User: A glycine in a loop of the head decoration protein sits at the heart of this site, with a nanobody's backbone hydrogen-bonded to its own.

The target is: MTKDIPYNKPSFLHWEGHPTNSRAVLTAGEAFETGELLVFTDKGYEPYKGTELTADATKAPQGVVVAIALEDAAKGGKAACIVRVATVMKDKLTGVAADAFDTGKPLAGFDAHFSRQQIALVTSVEAQRAFK

The starting nanobody is: QVQLVESGGGLVQAGGSLRLSCAASGRHTSRYNKGWFRQAPGKEREFVAVVYYVAGSTDYAHSVKGRFTISRDNAKNTVYLQMNSLKPEDTAVYYCAVDRGASSPESWQYWGQGTQVTVSS

The predicted pose of the binder on its target:
């Protein structure tokens, strides 16, 4: 008997396009957890620590330079991630200040990577207003 | 199961210093934001300081900025509050708290039991 895997909408995910476009299974270069911001490195995908990206972005598989984890993964493991065509509530991301992407803050400019992958970063308040 | 164990409170003269510690345990808490809050008798709990997991950025209540320093040791899953130039108005129960996201201060997920800090004049 095969059990269906239940679909759980993560707290950070306001909206996504079709999952075959918005999601990908990524290999963990270091362990990561649901809701963490990930960056492509020469070891795979790993939590972004607030420093400049060090990997060659032109080598990122399928153009996926940044991602947000949908599941936990151990180092070397695989997990589903949001990679494109989504609206993400940045104040619901694991370990991230709501204003961290603002000018002069540690993640300033990081959101441009998501923009190129058609991922909008909003606050939960902005996400509610975006449909009106 | 999440546990937060605070230590380092006590009685200190005005102008003195104290260092509070909070050891966090439990699944996923190593990736959570960690903060300090305080509650004086007859007053509402107020935000003191936070250190965010990503980038290690910090923020402080205006009343403590320049005197208090929050820091962390990720290997020990521990957050500290160095309190310098203490004033009698800093007297309160100090609480450690952890939260996954950037929730408003009143809505943080997990709280310690608190440690008393008393500043005598």
């Amino acid at each position: 008997m095969t059990k269906d895997i239940p679909y759980n909408k993560p707290s950070f995910l306001h909206w996504e396009g079709h999952p075959t476009n918005s999601r990908a299974v990524l290999t963990a270069g270091e362990a990561f957890e649901t809701g963490e911001l990930l960056v492509f490195t020469d070891k795979g995908y790993e939590p972004y620590k607030g420093t400049e990206l060090t990997a060659d972005a032109t080598k990122a598989p399928q153009g996926v330079v940044v991602a947000i984890a949908l599941e936990d993964a151990a180092k070397g493991g695989k997990a589903a991630c949001i990679v494109r065509v989504a609206t993400v509530m940045k104040d619901k991301l694991t370990g991230v200040a709501a204003d961290a992407f603002d000018t002069g803050k540690p993640l300033a400019g990081f959101d441009a990577h998501f923009s190129r992958q058609q991922i909008a970063l909003v606050t939960s308040v902005e996400a509610q207003r975006a449909f009106k | 199961q999440v546990q937060l164990v605070e230590s380092g409170g006590g009685l200190v003269q005005a102008g003195g210093s104290l260092r509070l510690s909070c050891a966090a345990s439990g699944r996923h808490t190593s990736r959570y934001n960690k903060g300090w809050f305080r509650q004086a008798p007859g007053k509402e709990r107020e935000f003191v300081a936070v250190v965010y997991y990503v980038a290690g950025s910090t923020d402080y209540a205006h009343s403590v900025k320049g005197r208090f320093t929050i820091s962390r040791d990720n290997a020990k899953n521990t957050v500290y509050l160095q309190m310098n130039s203490l004033k009698p108005e800093d007297t309160a129960v100090y609480y450690c708290a952890v939260d996954r996201g950037a929730s408003s201060p009143e809505s943080w997920q997990y709280w310690g039991q608190g440690t008393q800090v008393t500043v005598s004049s």

How do I judge mutations to this nanobody?

Advisor: Compare each mutant with the working design, the best so far. All structures and outcomes here are computed, and none has been confirmed by experiment. Numbering runs sequentially along each chain, not by an antibody scheme, making that glycine target G95. Mutated positions always belong to the nanobody.

User: Suppose someone swaps R to E at position 31, Y to M at 52 and R to Y at 100. R31 in CDR1 forms salt bridges with target E33 and E36, Y52 in CDR2 rests on target A97, and R100 in CDR3 hydrogen-bonds to target T34, T94 and G95. Is that an upgrade?

Advisor: No, a large predicted downgrade, with no reliable binding pose. A glutamate facing two acids probably repels them, though all three mutations may contribute.

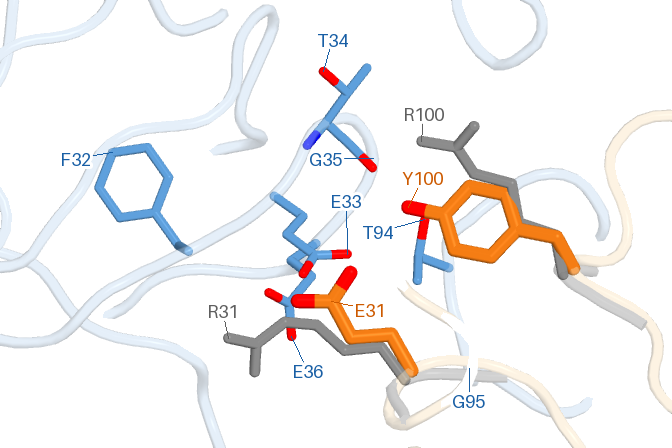
R100Y and R31E, overlaid on the earlier pose near target E33, E36 and T94, with old side chains gray, new ones orange and target residues blue. Dashes in these pictures mark polar contacts in a single prediction; the discussion ignores those that don't recur across predictions.

User: Would Y to N at position 53, A to E at 55 and A to W at 102 be a gain or a loss? These make backbone hydrogen bonds to target G95, K49 and D91, respectively.

Advisor: A heavy predicted loss, leaving the placement uncertain. Tryptophan may be too bulky where alanine fits against target D91, A97 and A98.

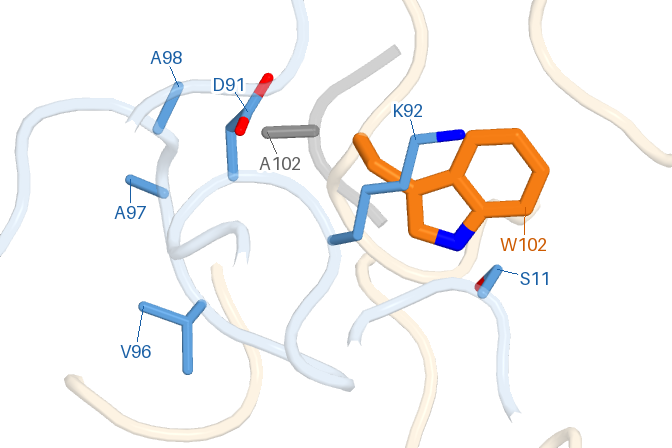
A102W near target D91, A97 and A98.

User: I need a binder at least as good as the working design. Does R to G at position 31, N to Y at 33 and S to D at 57 clear that bar? R31 pairs with the acids, N33 lies against target G95, and S57 grazes target P106.

Advisor: No, it is predicted to fall far short, with no dependable pose. Glycine cannot make salt bridges, and tyrosine may crowd the target loop.

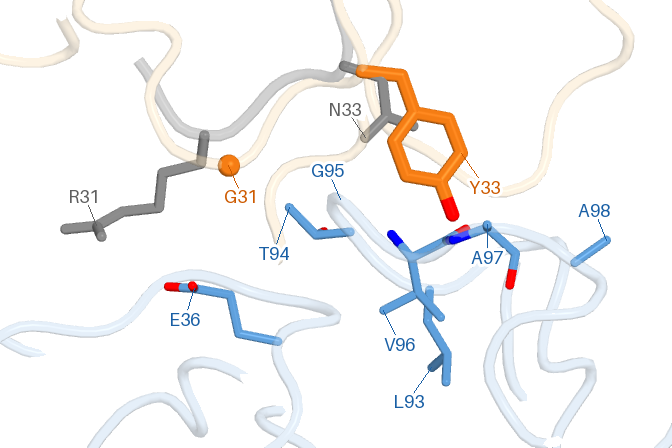
R31G and N33Y, overlaid on the earlier pose near target E36 and G95.

User: Is H to A at position 28, R to K at 31 and R to V at 100 an upgrade? H28 hydrogen-bonds to target E33, beside the arginines' polar contacts.

Advisor: No, a steep computed downgrade, and no pose is convincing. Keeping the charge at 31 is not enough here, perhaps because two other polar side chains go.

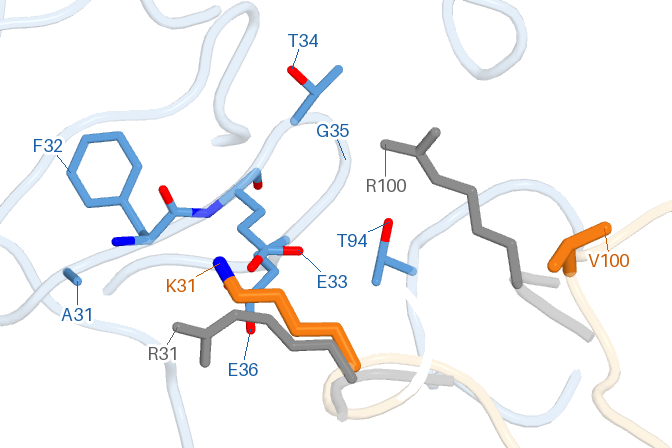
R31K and R100V, overlaid on the earlier pose near target E33, T34 and E36.

User: Gain or loss for R to F at position 31, V to I at 54 and R to K at 100? V54, between the two arginines in sequence, nestles against target G95, V96 and L107.

Advisor: A large predicted loss, without a trustworthy pose. Two mutations are conservative, so suspicion falls on phenylalanine, which offers the acids no charge.

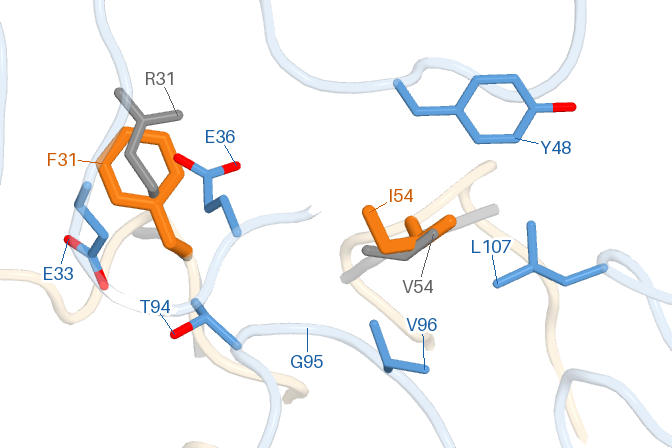
V54I and R31F near target E33, E36, V96 and L107.

User: Does A to G at position 55, G to T at 101 and E to Y at 106 clear the bar? A55 contacts target K49 and P106, G101 brushes target D91 and L93, and E106 has no steady partner.

Advisor: Yes, it is predicted to surpass it, and becomes the working design. T101 now leans on target K92, while G55 only skims target P106 and Y106 has no steady contact. The threonine's added surface may help, as might removing an acid near an acidic site, but neither is isolated.

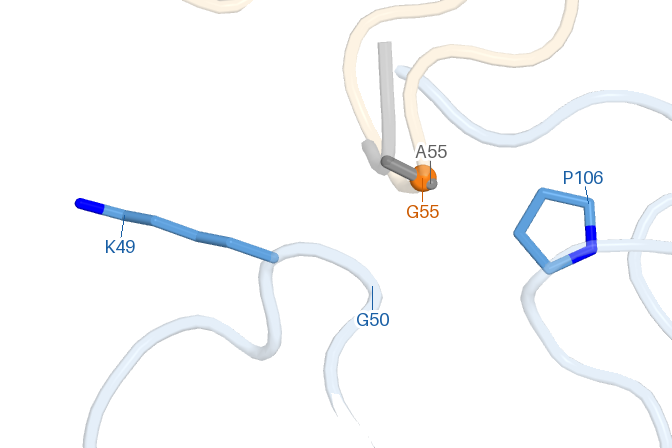
A55G near target K49, G50 and P106.

User: Suppose we swap H to Y at position 28 and R to A at 31. Both engage target E33, and R31 also reaches target E36 and the target's A31 backbone. An upgrade?

Advisor: No, a large predicted downgrade. Y28 only grazes target E33 and D72, and the alanine touches target E36 without a salt bridge. Losing the polar grip on both acids is the likely cause.

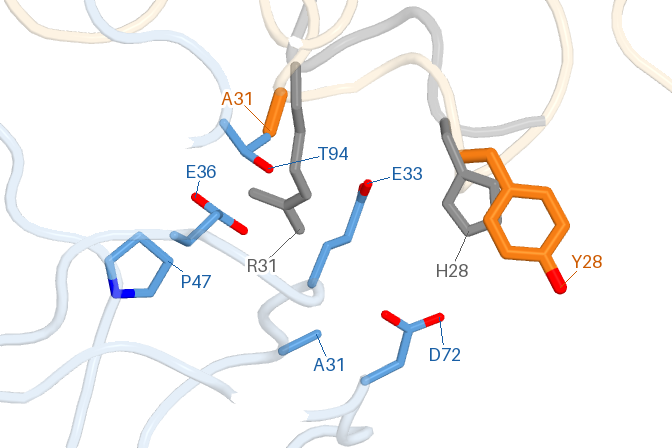
R31A and H28Y near target E33, E36 and D72.

User: Would Y to G at position 53 and S to M at 57 be a gain or a loss? Y53 lies against target G95, and S57 against target P106.

Advisor: A predicted gain, and both carry forward. G53 keeps the backbone bond, while M57 spreads across target A97, A100, K105 and P106. Nanobody R27 and Y32 also take over from H28 at target E33. Methionine's long nonpolar chain plausibly suits that largely nonpolar patch.

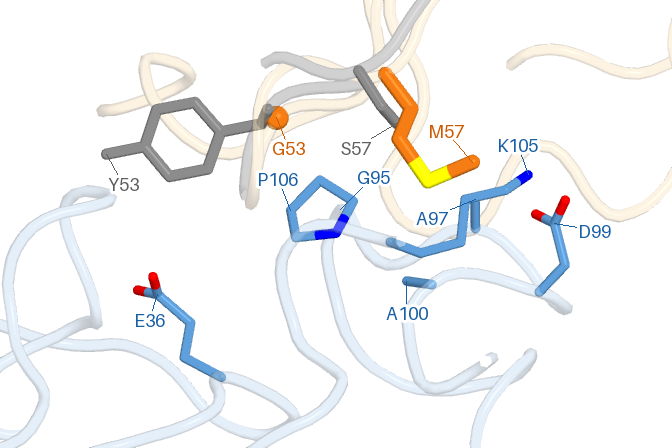
S57M and Y53G near target G95, A97, A100, K105 and P106.

User: Does G to Y at position 53 with P to M at 105 clear the bar? G53 bonds to the target's G95 backbone, and P105 has no steady contact.

Advisor: No, it falls short in the prediction. Y53 packs against target G95 again, H28 replaces R27 and Y32 at target E33, and M105 finds no partner. These contacts don't readily explain the drop.

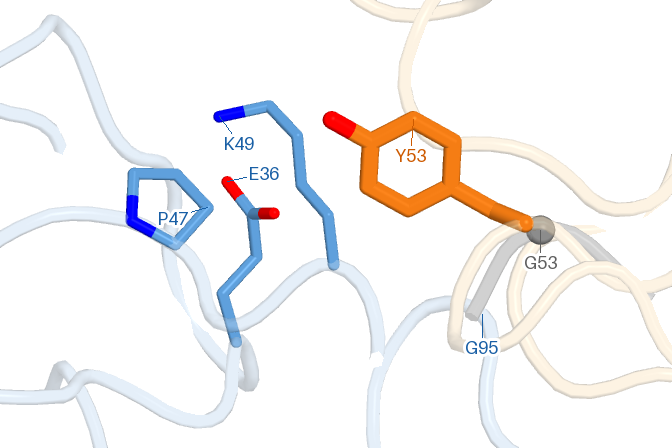
G53Y near target E36 and G95.

User: Is R to E at position 31, G to T at 53 and R to T at 100 an upgrade? R31 now contacts target E36 and P47, G53 bonds to target G95, and R100 to target T34 and G95.

Advisor: No, a severe predicted downgrade with no settled pose. Charge reversal beside target E36 is again a plausible cause.

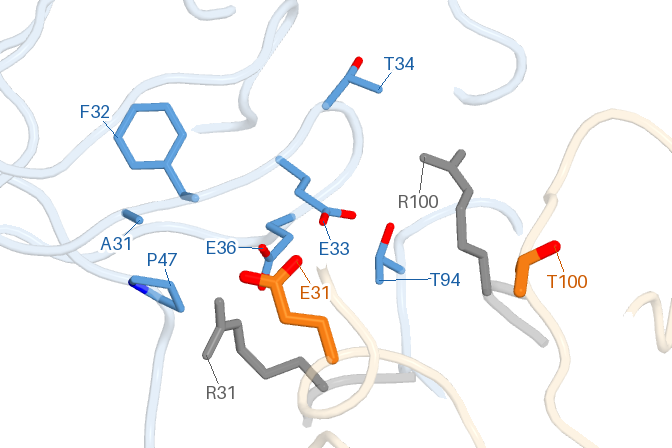
R31E and R100T, overlaid on the earlier pose near target E33, T34 and E36.

User: Gain or loss for H to S at position 28, R to W at 31 and S to L at 104? H28 now just brushes target E33, R31 pairs with target E36, and S104 has no steady partner.

Advisor: A large computed loss, and the pose is unreliable. The other two residues contribute little contact, which points toward the missing salt bridge.

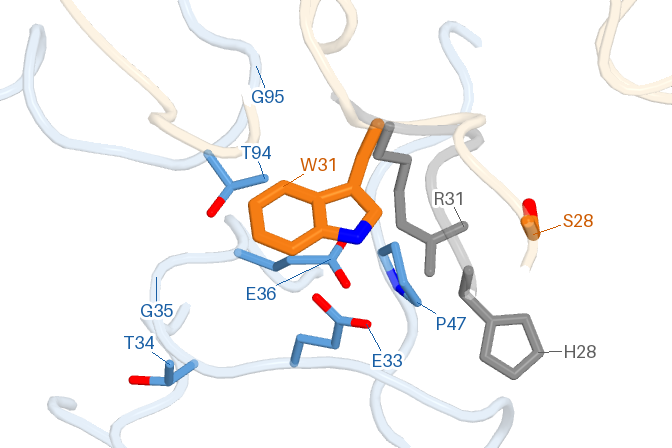
R31W and H28S, overlaid on the earlier pose near target E33, E36 and P47.

User: Does R to K at position 100 with P to G at 105 clear the bar? R100 bonds to the backbones of target T34 and G95, while P105 has no steady contact.

Advisor: Yes, it roughly matches it in the prediction, though the working design stays. K100 keeps both bonds, touches target T94 and forms a salt bridge with target E33; G105 finds no partner. A long positive side chain seems sufficient, suggesting that lysine was not the main problem when combined with F31 and I54.

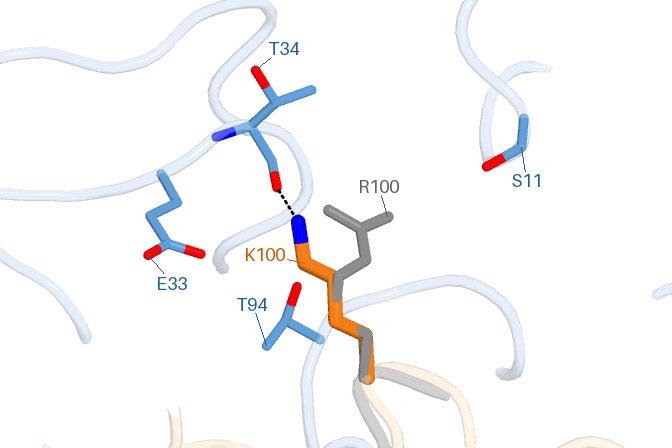
R100K near target E33, T34 and T94.

User: Suppose we swap R to D at position 31, Y to M at 52 and A to W at 102. R31 pairs with target E36, Y52 covers target V96 and A97, and A102 currently lacks steady contact. An upgrade?

Advisor: No, a major predicted downgrade, with no credible pose. Aspartate probably repels target E36, and the ring's packing at 52 goes too.

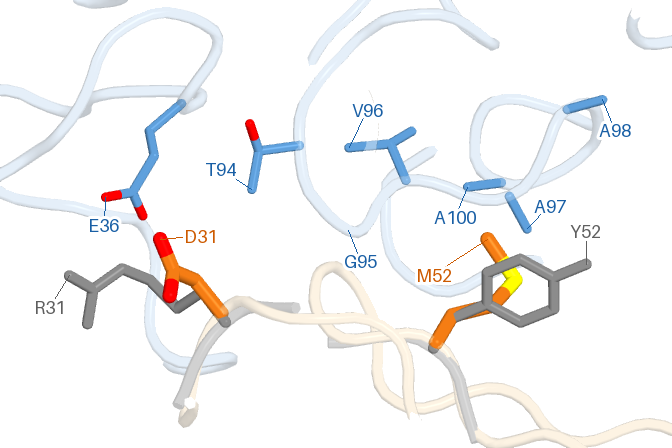
R31D and Y52M, overlaid on the earlier pose near target E36, V96 and A97.

User: Gain or loss for Y to M at position 52, V to L at 54 and R to N at 100? Y52 and V54 both touch target V96, V54 also meets target Y48 and L107, and R100 reaches target T34.

Advisor: A large predicted loss, with the placement unresolved even though R31 remains. The nonpolar fit may depend on shape, or asparagine may be too short and lack the needed charge.

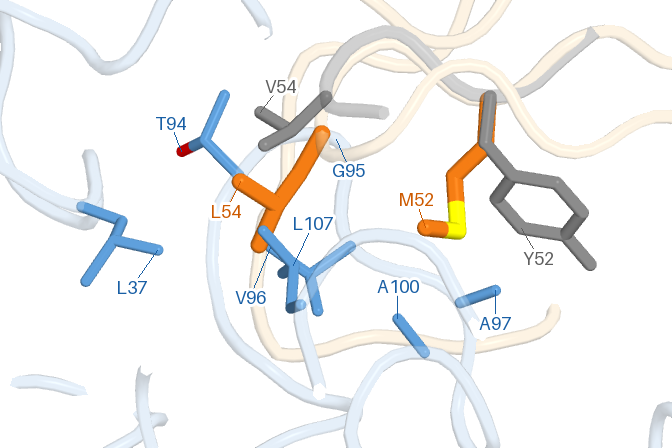
V54L and Y52M, overlaid on the earlier pose near target V96, A97 and L107.

User: Does G to Y at position 53, D to G at 99 and S to T at 107 clear the bar? Only G53 has a steady contact, with target G95.

Advisor: Yes, it is predicted to surpass it, and all three are kept. The pose shifts: Y53 packs against target G95, R31 regains target E33 and A31, and R100 reaches target Y7. Neither G99 nor T107 contacts the target steadily, so they may act by reshaping CDR3 or removing negative charge. Y53 also appears in a losing mutant, so its companions evidently matter.

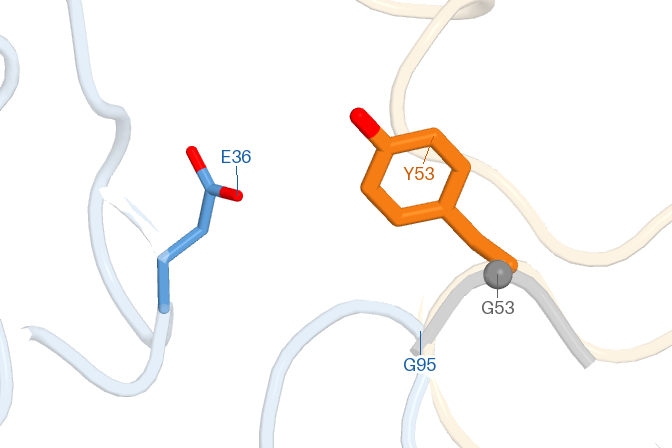
G53Y near target E36 and G95.

User: Is N to H at position 33 with Q to W at 109 an upgrade? N33 touches target G95, and Q109 packs against and hydrogen-bonds to target I5.

Advisor: No, a large predicted downgrade. Neither new residue holds a contact, and nanobody Y106 loses its own with target I5. The bulkier rings may unseat both the central loop and the target's N-terminal stretch.

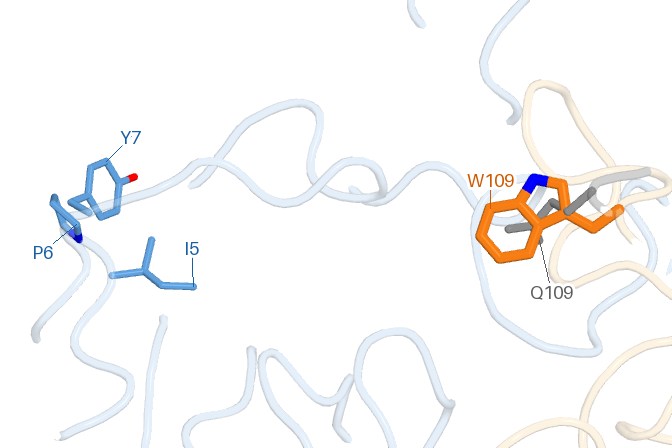
Q109W near target I5, P6 and Y7.

User: Gain or loss for N to S at position 33 and Y to P at 52? They rest on target G95 and A97, respectively.

Advisor: A heavy predicted loss, with no well-defined pose. Proline may distort the backbone just before the residues that bond to target G95, and serine may underfill its space.

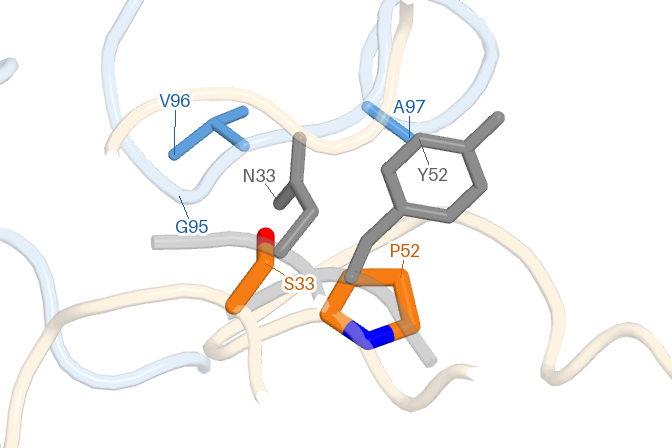
Y52P and N33S near target G95, V96 and A97.

User: Does H to N at position 28, N to Q at 33 and R to I at 100 clear the bar? H28 bonds to target E33, N33 touches target G95, and R100 contacts target Y7, E33, T34, T94 and G95.

Advisor: No, it is predicted to fall far short. The pose shifts, N28 and Q33 only graze their partners, and I100 keeps just the backbone bond to target G95. Isoleucine cannot replace arginine's salt bridge and side-chain hydrogen bonds, which probably explains part of the drop.

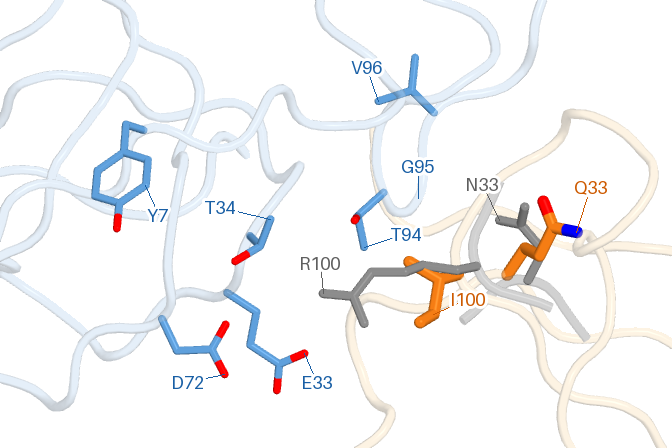
R100I and N33Q near target E33, T34, T94 and G95.

User: Which design comes out best?

Advisor: The one carrying A55G, S57M, D99G, G101T, E106Y and S107T. It is predicted to be far better than the start, with a confidently modelled interface.

Its sequence is: QVQLVESGGGLVQAGGSLRLSCAASGRHTSRYNKGWFRQAPGKEREFVAVVYYVGGMTDYAHSVKGRFTISRDNAKNTVYLQMNSLKPEDTAVYYCAVGRTASSPYTWQYWGQGTQVTVSS

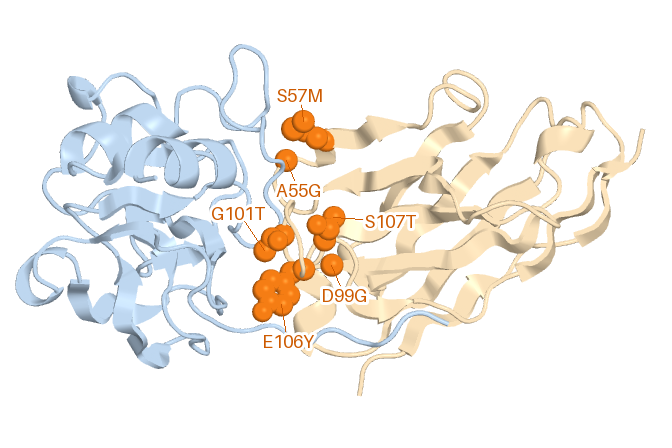
The final complex, with the target pale blue, the nanobody pale orange and side chains that differ from the start as orange spheres.

User: What does this target want from a binder?

Advisor: The predictions favor positive side chains facing target E33 and E36: arginine at 31, and arginine or lysine at 100. Backbone bonds from nanobody 53, 54 and 100 hold target G95, with N33 alongside. Y52, V54 and M57 supply nonpolar packing across target V96, A97, P106 and L107. Small CDR3 residues at 101 to 103 fit against target D91 and K92, while Y106 and Q109 hold the N-terminal stretch around target I5.

They disfavor replacing R31, especially with an acid, and putting uncharged residues at 100. Every mutant altering H28, N33, Y52 or V54, or placing tryptophan at 102 or 109, also fares badly. Since mutations always come in groups, these preferences remain inferences.